How does a small helical protein get a grip on a surface made of loops and short stretches of helix? This site on bacterial kynurenine formamidase mixes nonpolar side chains with charged groups and exposed backbone. A binder has to fit those shapes while compensating any polar group that it takes away from water.

The target sequence: MSRRIVDLTLPIRAHFRWRVERSRTGDFARGDIFEITQLRFPVHAFTHMDSPRHFVPDGPTTSDIPLSATIGEAAVIDLADVGPMTAIESGRLAERAGHVRRGDIVLLRTGWYARRSIDDPAFWLEAPWLERDAAVWLRDRGVRACGFDFPQDYTIRFLLAGEVRPREEHVTHFELLAHGVILIEYLTNTLQLVSPRVEFFALPLFVPDADGAPVRAIAWEAEGSA

The starting minibinder, 82 residues long: MTPEQRRRHIRKVLDNFDYLLEQAEKDPDSKLLKRLARMVKRNLDKLMEQIKDSEHPENIENRKMYKKILKDHNAEGLEKED

Co-folded model of the target and the binder:
Amino acid sequence: MSRRIVDLTLPIRAHFRWRVERSRTGDFARGDIFEITQLRFPVHAFTHMDSPRHFVPDGPTTSDIPLSATIGEAAVIDLADVGPMTAIESGRLAERAGHVRRGDIVLLRTGWYARRSIDDPAFWLEAPWLERDAAVWLRDRGVRACGFDFPQDYTIRFLLAGEVRPREEHVTHFELLAHGVILIEYLTNTLQLVSPRVEFFALPLFVPDADGAPVRAIAWEAEGSA
Amino acid sequence: MTPEQRRRHIRKVLDNFDYLLEQAEKDPDSKLLKRLARMVKRNLDKLMEQIKDSEHPENIENRKMYKKILKDHNAEGLEKED
């Protein structure tokens, strides 16, 4: 049985939005016998998992989320036809999601990363977004986690400017995360997935009591599956 | 938002603004980075107006930090460009 691994993870590197501090405390160029790298960056940056604590006071942390919440069978919902500045509504999901089962992880694939660079403000400012009815639709279908390859909430535009918005306007946080549906944000390479169902892994770094964590996200799929 | 929450929020936006201006200086051809910097500045101008008469030490520092960031990056007139 031939299988392939698709790496769905953004590299952690210098970025205009997500401040990354990278230094060496051990460096061969200075005559040290080890290279030792230190990183400092927000856990809600690049490919990462949100826990409910991110949005719900006293909510579950990454320590409280079982690994099975983000490991297992995932349905890929094809949204590659969605253009810039376009709302994704429940009707569009309903048309594309006949293969979604209760308890699934779902991956919402727009391919946005191929149309706007993650290194450019346009990735956020011009993105499609998930409407409230679409988020509720996913929750009502019993999904346990949602993965996104685009900045899925309209409010990201205000957040980039440092504006505070009412809690209910953060649609996927309010309708999904606050109801225990885990969010996996900033997936990439999703257009490489050929199967409508894959085995998905988003393994968070074990940071006790954290509101989120960086993940290495991958999918296993059979080559030539049909 | 409580006054304490506002003081902390302003500090975070100031830190982000300083960093964003550095990024825009490293990529001077990016019209979108400059546009984002103008959006952040407009928000900071509103926030500074909200605290203009505050005598709280953290807000005194927030106002000083904003003036320093604007001076260090020559950004006092940033929003006047299209």

Every structure and outcome here is a computer's prediction, and none comes from a lab measurement.

Two binder helices face the target. On helix 1, Y19 and Q23 rest against target F16, while H9 and V13 meet the target loop running from G162 to V164. Helix 2 lays leucines against target F16, P121 and L160, then reaches target A161 with M39, V40 and N43. All mutations below are in the binder, and each variant is built from the best design so far.

We begin on helix 1 with L20F/Q23L. L20 only grazes target F16, and Q23 lies against it. One would expect this variant to bind more weakly than the starting design. It has no reliable modelled pose, so contacts cannot explain the loss, though adding hydrophobicity near F16 is evidently not sufficient.

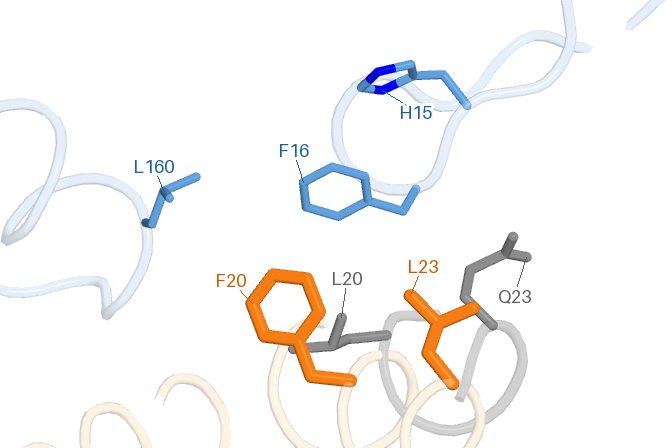
L20F/Q23L near target H15, F16 and L160, with old side chains in gray, new ones in orange and target residues in blue. In every panel, a dashed line is a polar contact in that particular model; the text goes by what most predictions agree on, which may be fewer bonds.

H9Y/L33I changes both helices. H9 hydrogen-bonds to the backbone of target G162 and touches V164, while L33 sits against target F16 and P121. Predicted affinity worsens. Y9 extends its hydrogen bonding to the backbone of target E163 and V164, but I33 keeps only P121. Isoleucine branches close to the backbone, and its failure to reach F16 may outweigh the new bonds, although the tyrosine could also be at fault.

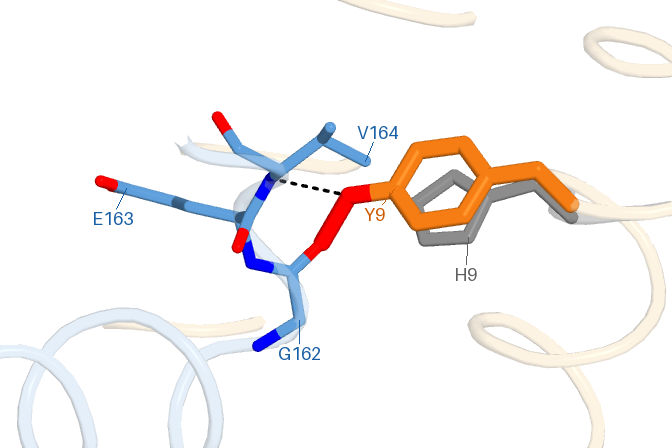
H9Y beside target G162, E163 and V164.

M1S/H9Y pairs the same histidine replacement with a change at the binder's N-terminus, where M1 leans on target V164. The pair makes computed binding weaker. S1 finds no lasting contact, and Y9 touches target G162 and V164 but now hydrogen-bonds only to G162. Losing methionine's nonpolar contact is a plausible cost, and the tyrosine's extra bonds look undependable.

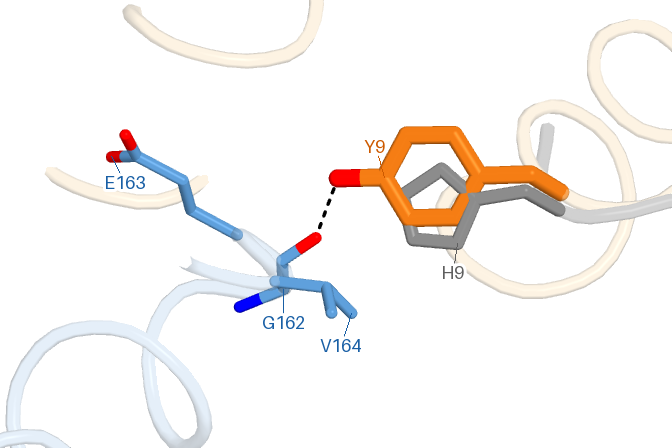
H9Y in the M1S/H9Y variant, with target G162, E163 and V164.

V40A trims a helix 2 residue that touches target A161. Compared with the starting design, it is predicted to produce looser binding. A40 still reaches A161, but the distant contact between binder M1 and target V164 disappears. Valine's extra bulk may help set how the binder sits on this loop.

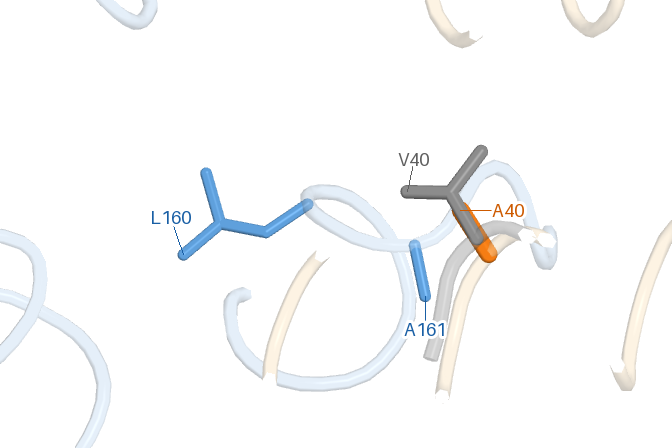
V40A next to target L160 and A161.

L33Q/L36K replaces two helix 2 leucines that share target F16, with L33 also touching P121 and L36 also touching L160. Predicted affinity is severely compromised, and no convincing bound arrangement emerges. An amide and a charged amine are both costly to pull out of water, and this nonpolar patch probably offers little in return.

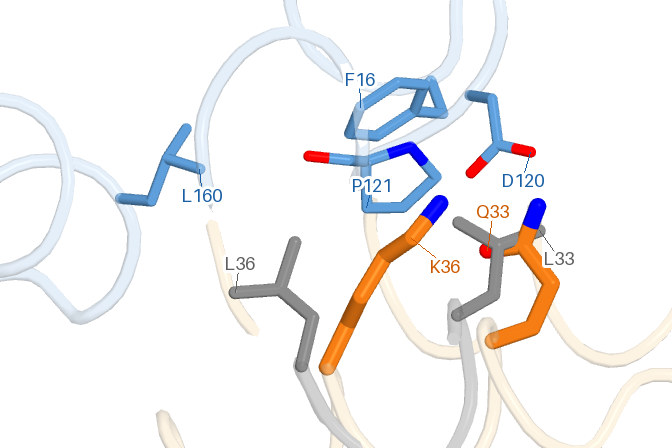
L33Q/L36K laid onto the earlier design's pose, with target F16, D120, P121 and L160.

The starting design is still the parent for L20V/M39L. L20 skims target F16 from helix 1, and M39 meets target A161 from helix 2. This variant would be expected to hold the target less tightly. V20 makes no consistent contact, while L39 trades A161 for target L125. Both new side chains have shorter reach, which may matter, but their effects cannot be separated.

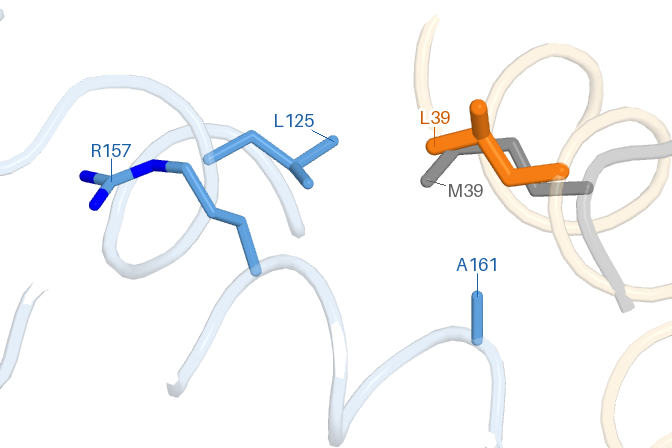
M39L among target L125, R157 and A161.

L36P puts proline into helix 2, where leucine contacts target F16 and L160. Predicted affinity improves, making this the best design so far. That is surprising, since proline lacks the backbone NH that a helix normally uses for hydrogen bonding.

P36 settles against target P121, and nearby contacts rearrange. Binder L32 loses its packing against target P121 and A122, but L20 now engages target F16, and R35 lies along target L125 and forms a salt bridge with E126. The benefit may come more from this reseating than from the proline's own contact.

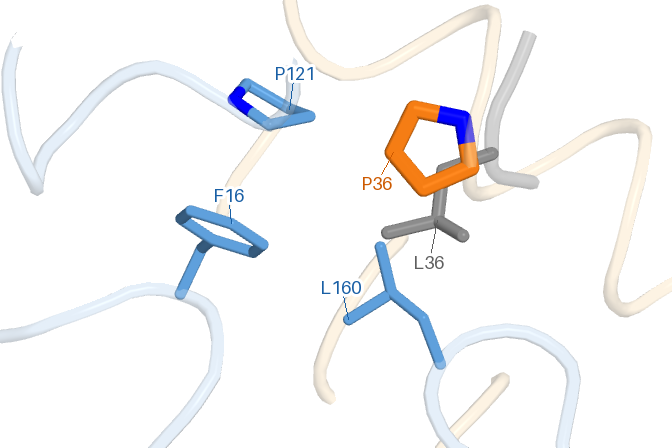
L36P with target F16, P121 and L160.

With P36 carried forward, V13M/M39Q alters V13, which rests on target G162, and M39, which now spans target L125 and A161. These mutations make modelled binding much weaker, leaving no trustworthy pose. Glycine lets a helix approach closely, so a longer residue at 13 might crowd the loop. Glutamine at 39 would also put a polar group between two nonpolar partners.

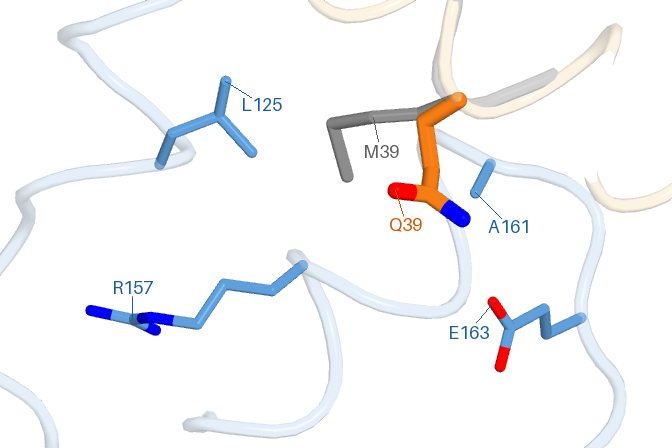
M39Q overlaid on the earlier design's pose, near target L125, R157, A161 and E163.

V13Y/N16Y places two aromatic rings on helix 1, where V13 contacts target G162 and N16 just brushes target L160. Relative to the L36P design, the pair produces far looser predicted binding, and the binder cannot be placed with confidence. Crowding at 13 would fit both this result and the previous one, though neither variant tests that position alone.

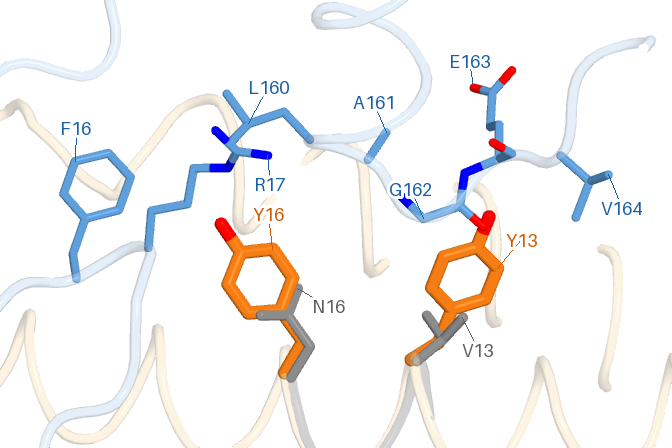
V13Y/N16Y laid onto the earlier design's pose, with target F16, R17 and L160 through V164.

L32E/R35Y changes the charge of helix 2. L32 lightly touches target D120 and P121, and R35 contacts target L125 while pairing with E126. Computed affinity drops sharply. The binder shifts position, E32 ends up near the like-charged target D120, and Y35 keeps L125 without the salt bridge. Adding a repulsion while removing an attraction is a likely explanation on this acidic stretch of the target.

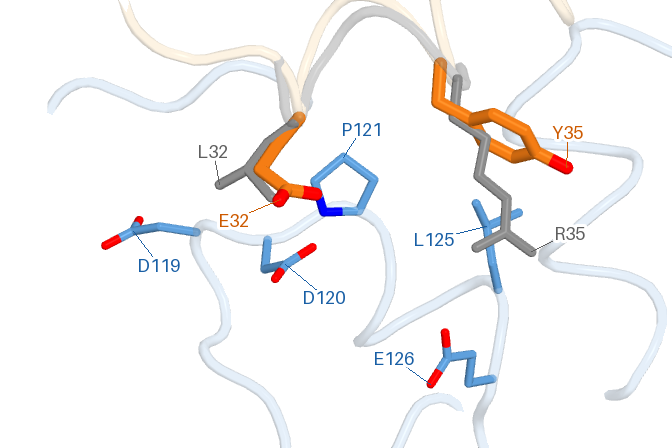
L32E/R35Y with target D119, D120, P121, L125 and E126.

L33F swaps in an aromatic ring for the leucine that touches target F16 and P121. One would expect this variant to bind far more weakly than the best design so far. There is no dependable pose to inspect, but here a single mutation is responsible. A broad, rigid ring may simply not fit the space beside those two target residues.

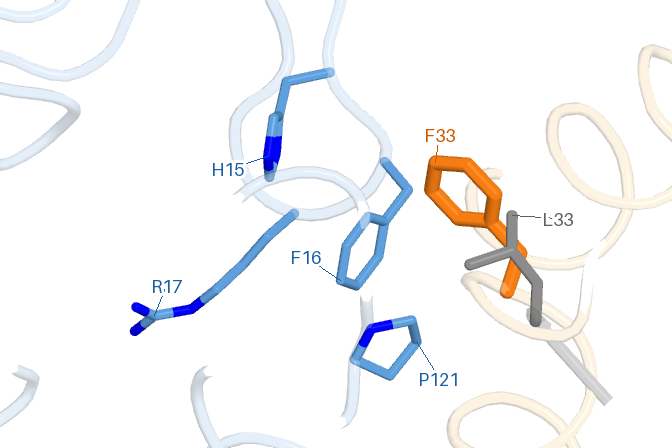
L33F overlaid on the earlier design's pose, with target H15, F16, R17 and P121.

Q23W/L33M changes that same leucine along with Q23, which meets target F16 from helix 1. Predicted affinity rises, and both mutations join P36 in the best design so far. W23 spreads across target A14, H15 and F16, while M33 retains F16 and P121. Tryptophan's wider coverage is the visible gain, and flexible methionine may fit where phenylalanine does not. Either or both could drive the improvement.

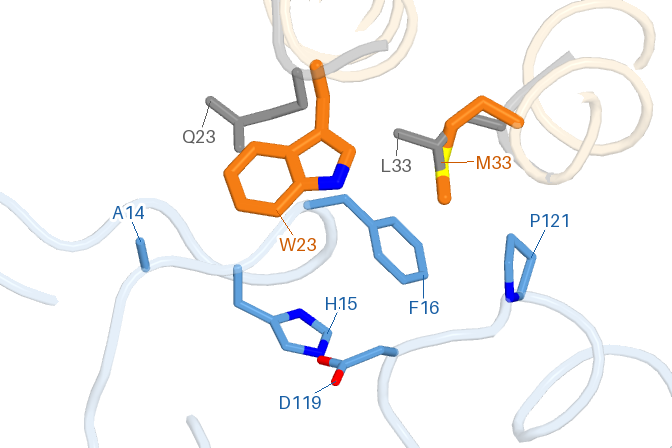
Q23W/L33M with target A14, H15, F16, D119 and P121.

L32G/P36L removes a side chain that only skirts target D119, D120 and P121, and returns leucine to where proline touches target P121. Together they make predicted binding stronger, and both are carried forward. G32 stays at the fringe, while L36 bridges target F16, P121 and L160.

Leucine lost to proline earlier, but its neighbors have since changed, and it now reaches P121 as well as its original partners. Perhaps glycine at 32 gives the helix room to sit favorably without a proline, though the paired change leaves that unproven.

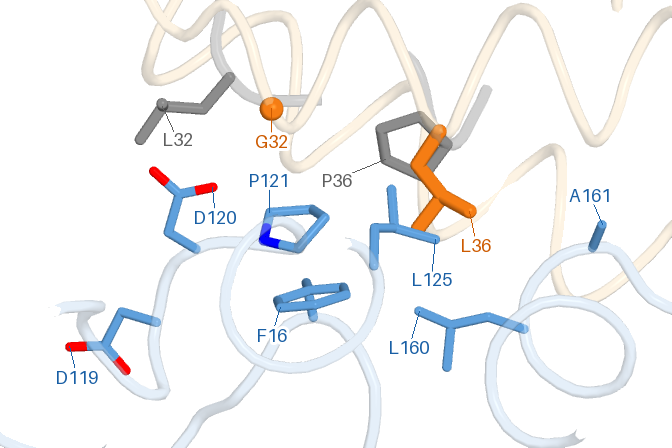
L32G/P36L with target F16, D119, D120, P121, L125 and L160.

R35Y/L36V acts on adjacent helix 2 residues. R35 contacts target L125 and E126, and L36 spans target F16, P121 and L160. Against the best design so far, the result is looser modelled binding. Y35 keeps L125 but cannot form the salt bridge, and the shorter V36 reaches only P121. Both losses could contribute, although proline did well earlier with just that contact and the salt bridge in place.

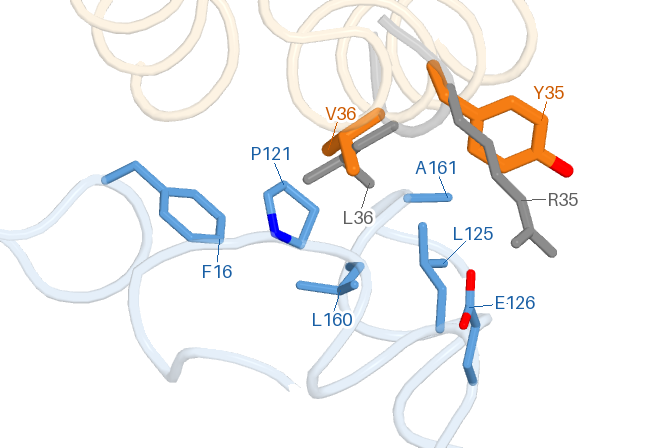
R35Y/L36V with target F16, P121, L125, E126 and L160.

N16D/L36G puts an acid at N16, now in faint contact with target R19, and removes the leucine side chain lying against target F16, P121 and L160. Predicted affinity is greatly reduced, with no well-defined pose. Glycine probably leaves a gap and loosens helix 2, especially with G32 one turn away. Whether D16 helps or hurts is unresolved.

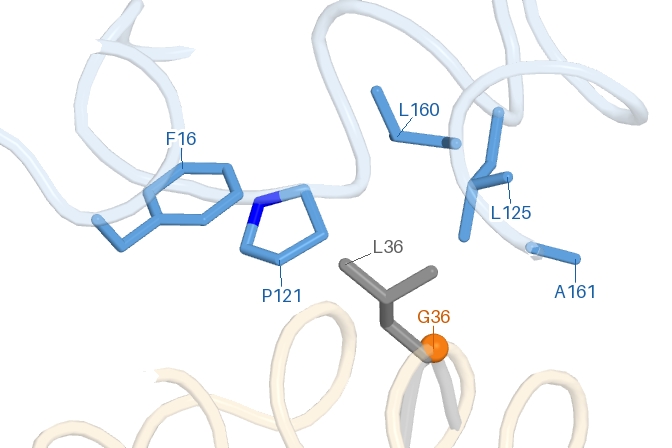
L36G laid onto the earlier design's pose, with target F16, P121, L125, L160 and A161.

The best design overall is therefore the one produced by L32G/P36L. Because position 36 has returned to leucine, it differs from the start only by Q23W/L32G/L33M. Its interface is modelled with confidence, and it is predicted to bind far better than the starting design.

Its sequence: MTPEQRRRHIRKVLDNFDYLLEWAEKDPDSKGMKRLARMVKRNLDKLMEQIKDSEHPENIENRKMYKKILKDHNAEGLEKED

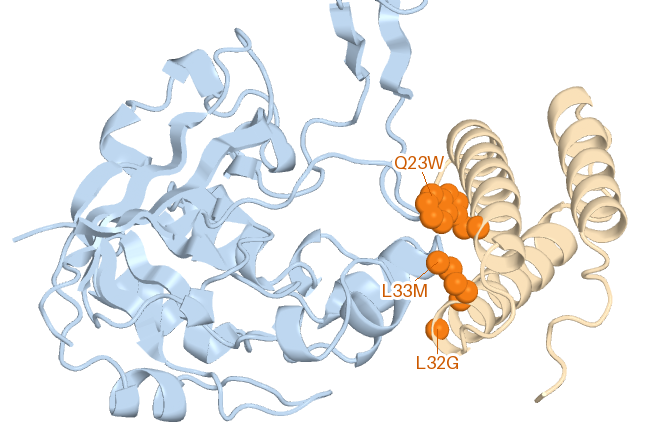
The whole final complex, with the target in pale blue, the binder in pale orange and the side chains that differ from the start as orange spheres.

What the predictions favor on this target is a closely fitted nonpolar cover over F16, P121 and L160. The binder supplies it with flexible methionine at 33 and leucine at 36, accompanied by glycine at 32. Aromatic residues suit the flank, where W23 covers target A14 through F16, and Y19 contacts target F16 and R19 while hydrogen-bonding to the H15 backbone. Toward the target's acidic side, the favored design has arginine at 35 to pair with E126, and methionine at 39 to span L125 and A161.

Along target A161 to V164, the predictions favor keeping the binder's M1, compact valines at 13 and 40, and H9 as a backbone hydrogen-bond partner. N43 also bonds to the backbone there, though like Y19 it is never varied. The clearest things to avoid are phenylalanine at 33 and alanine at 40. Paired mutations also argue against polar residues at 33, 36 and 39, bulk at 13, an acid at 32, loss of the charge at 35, and valine or glycine at 36.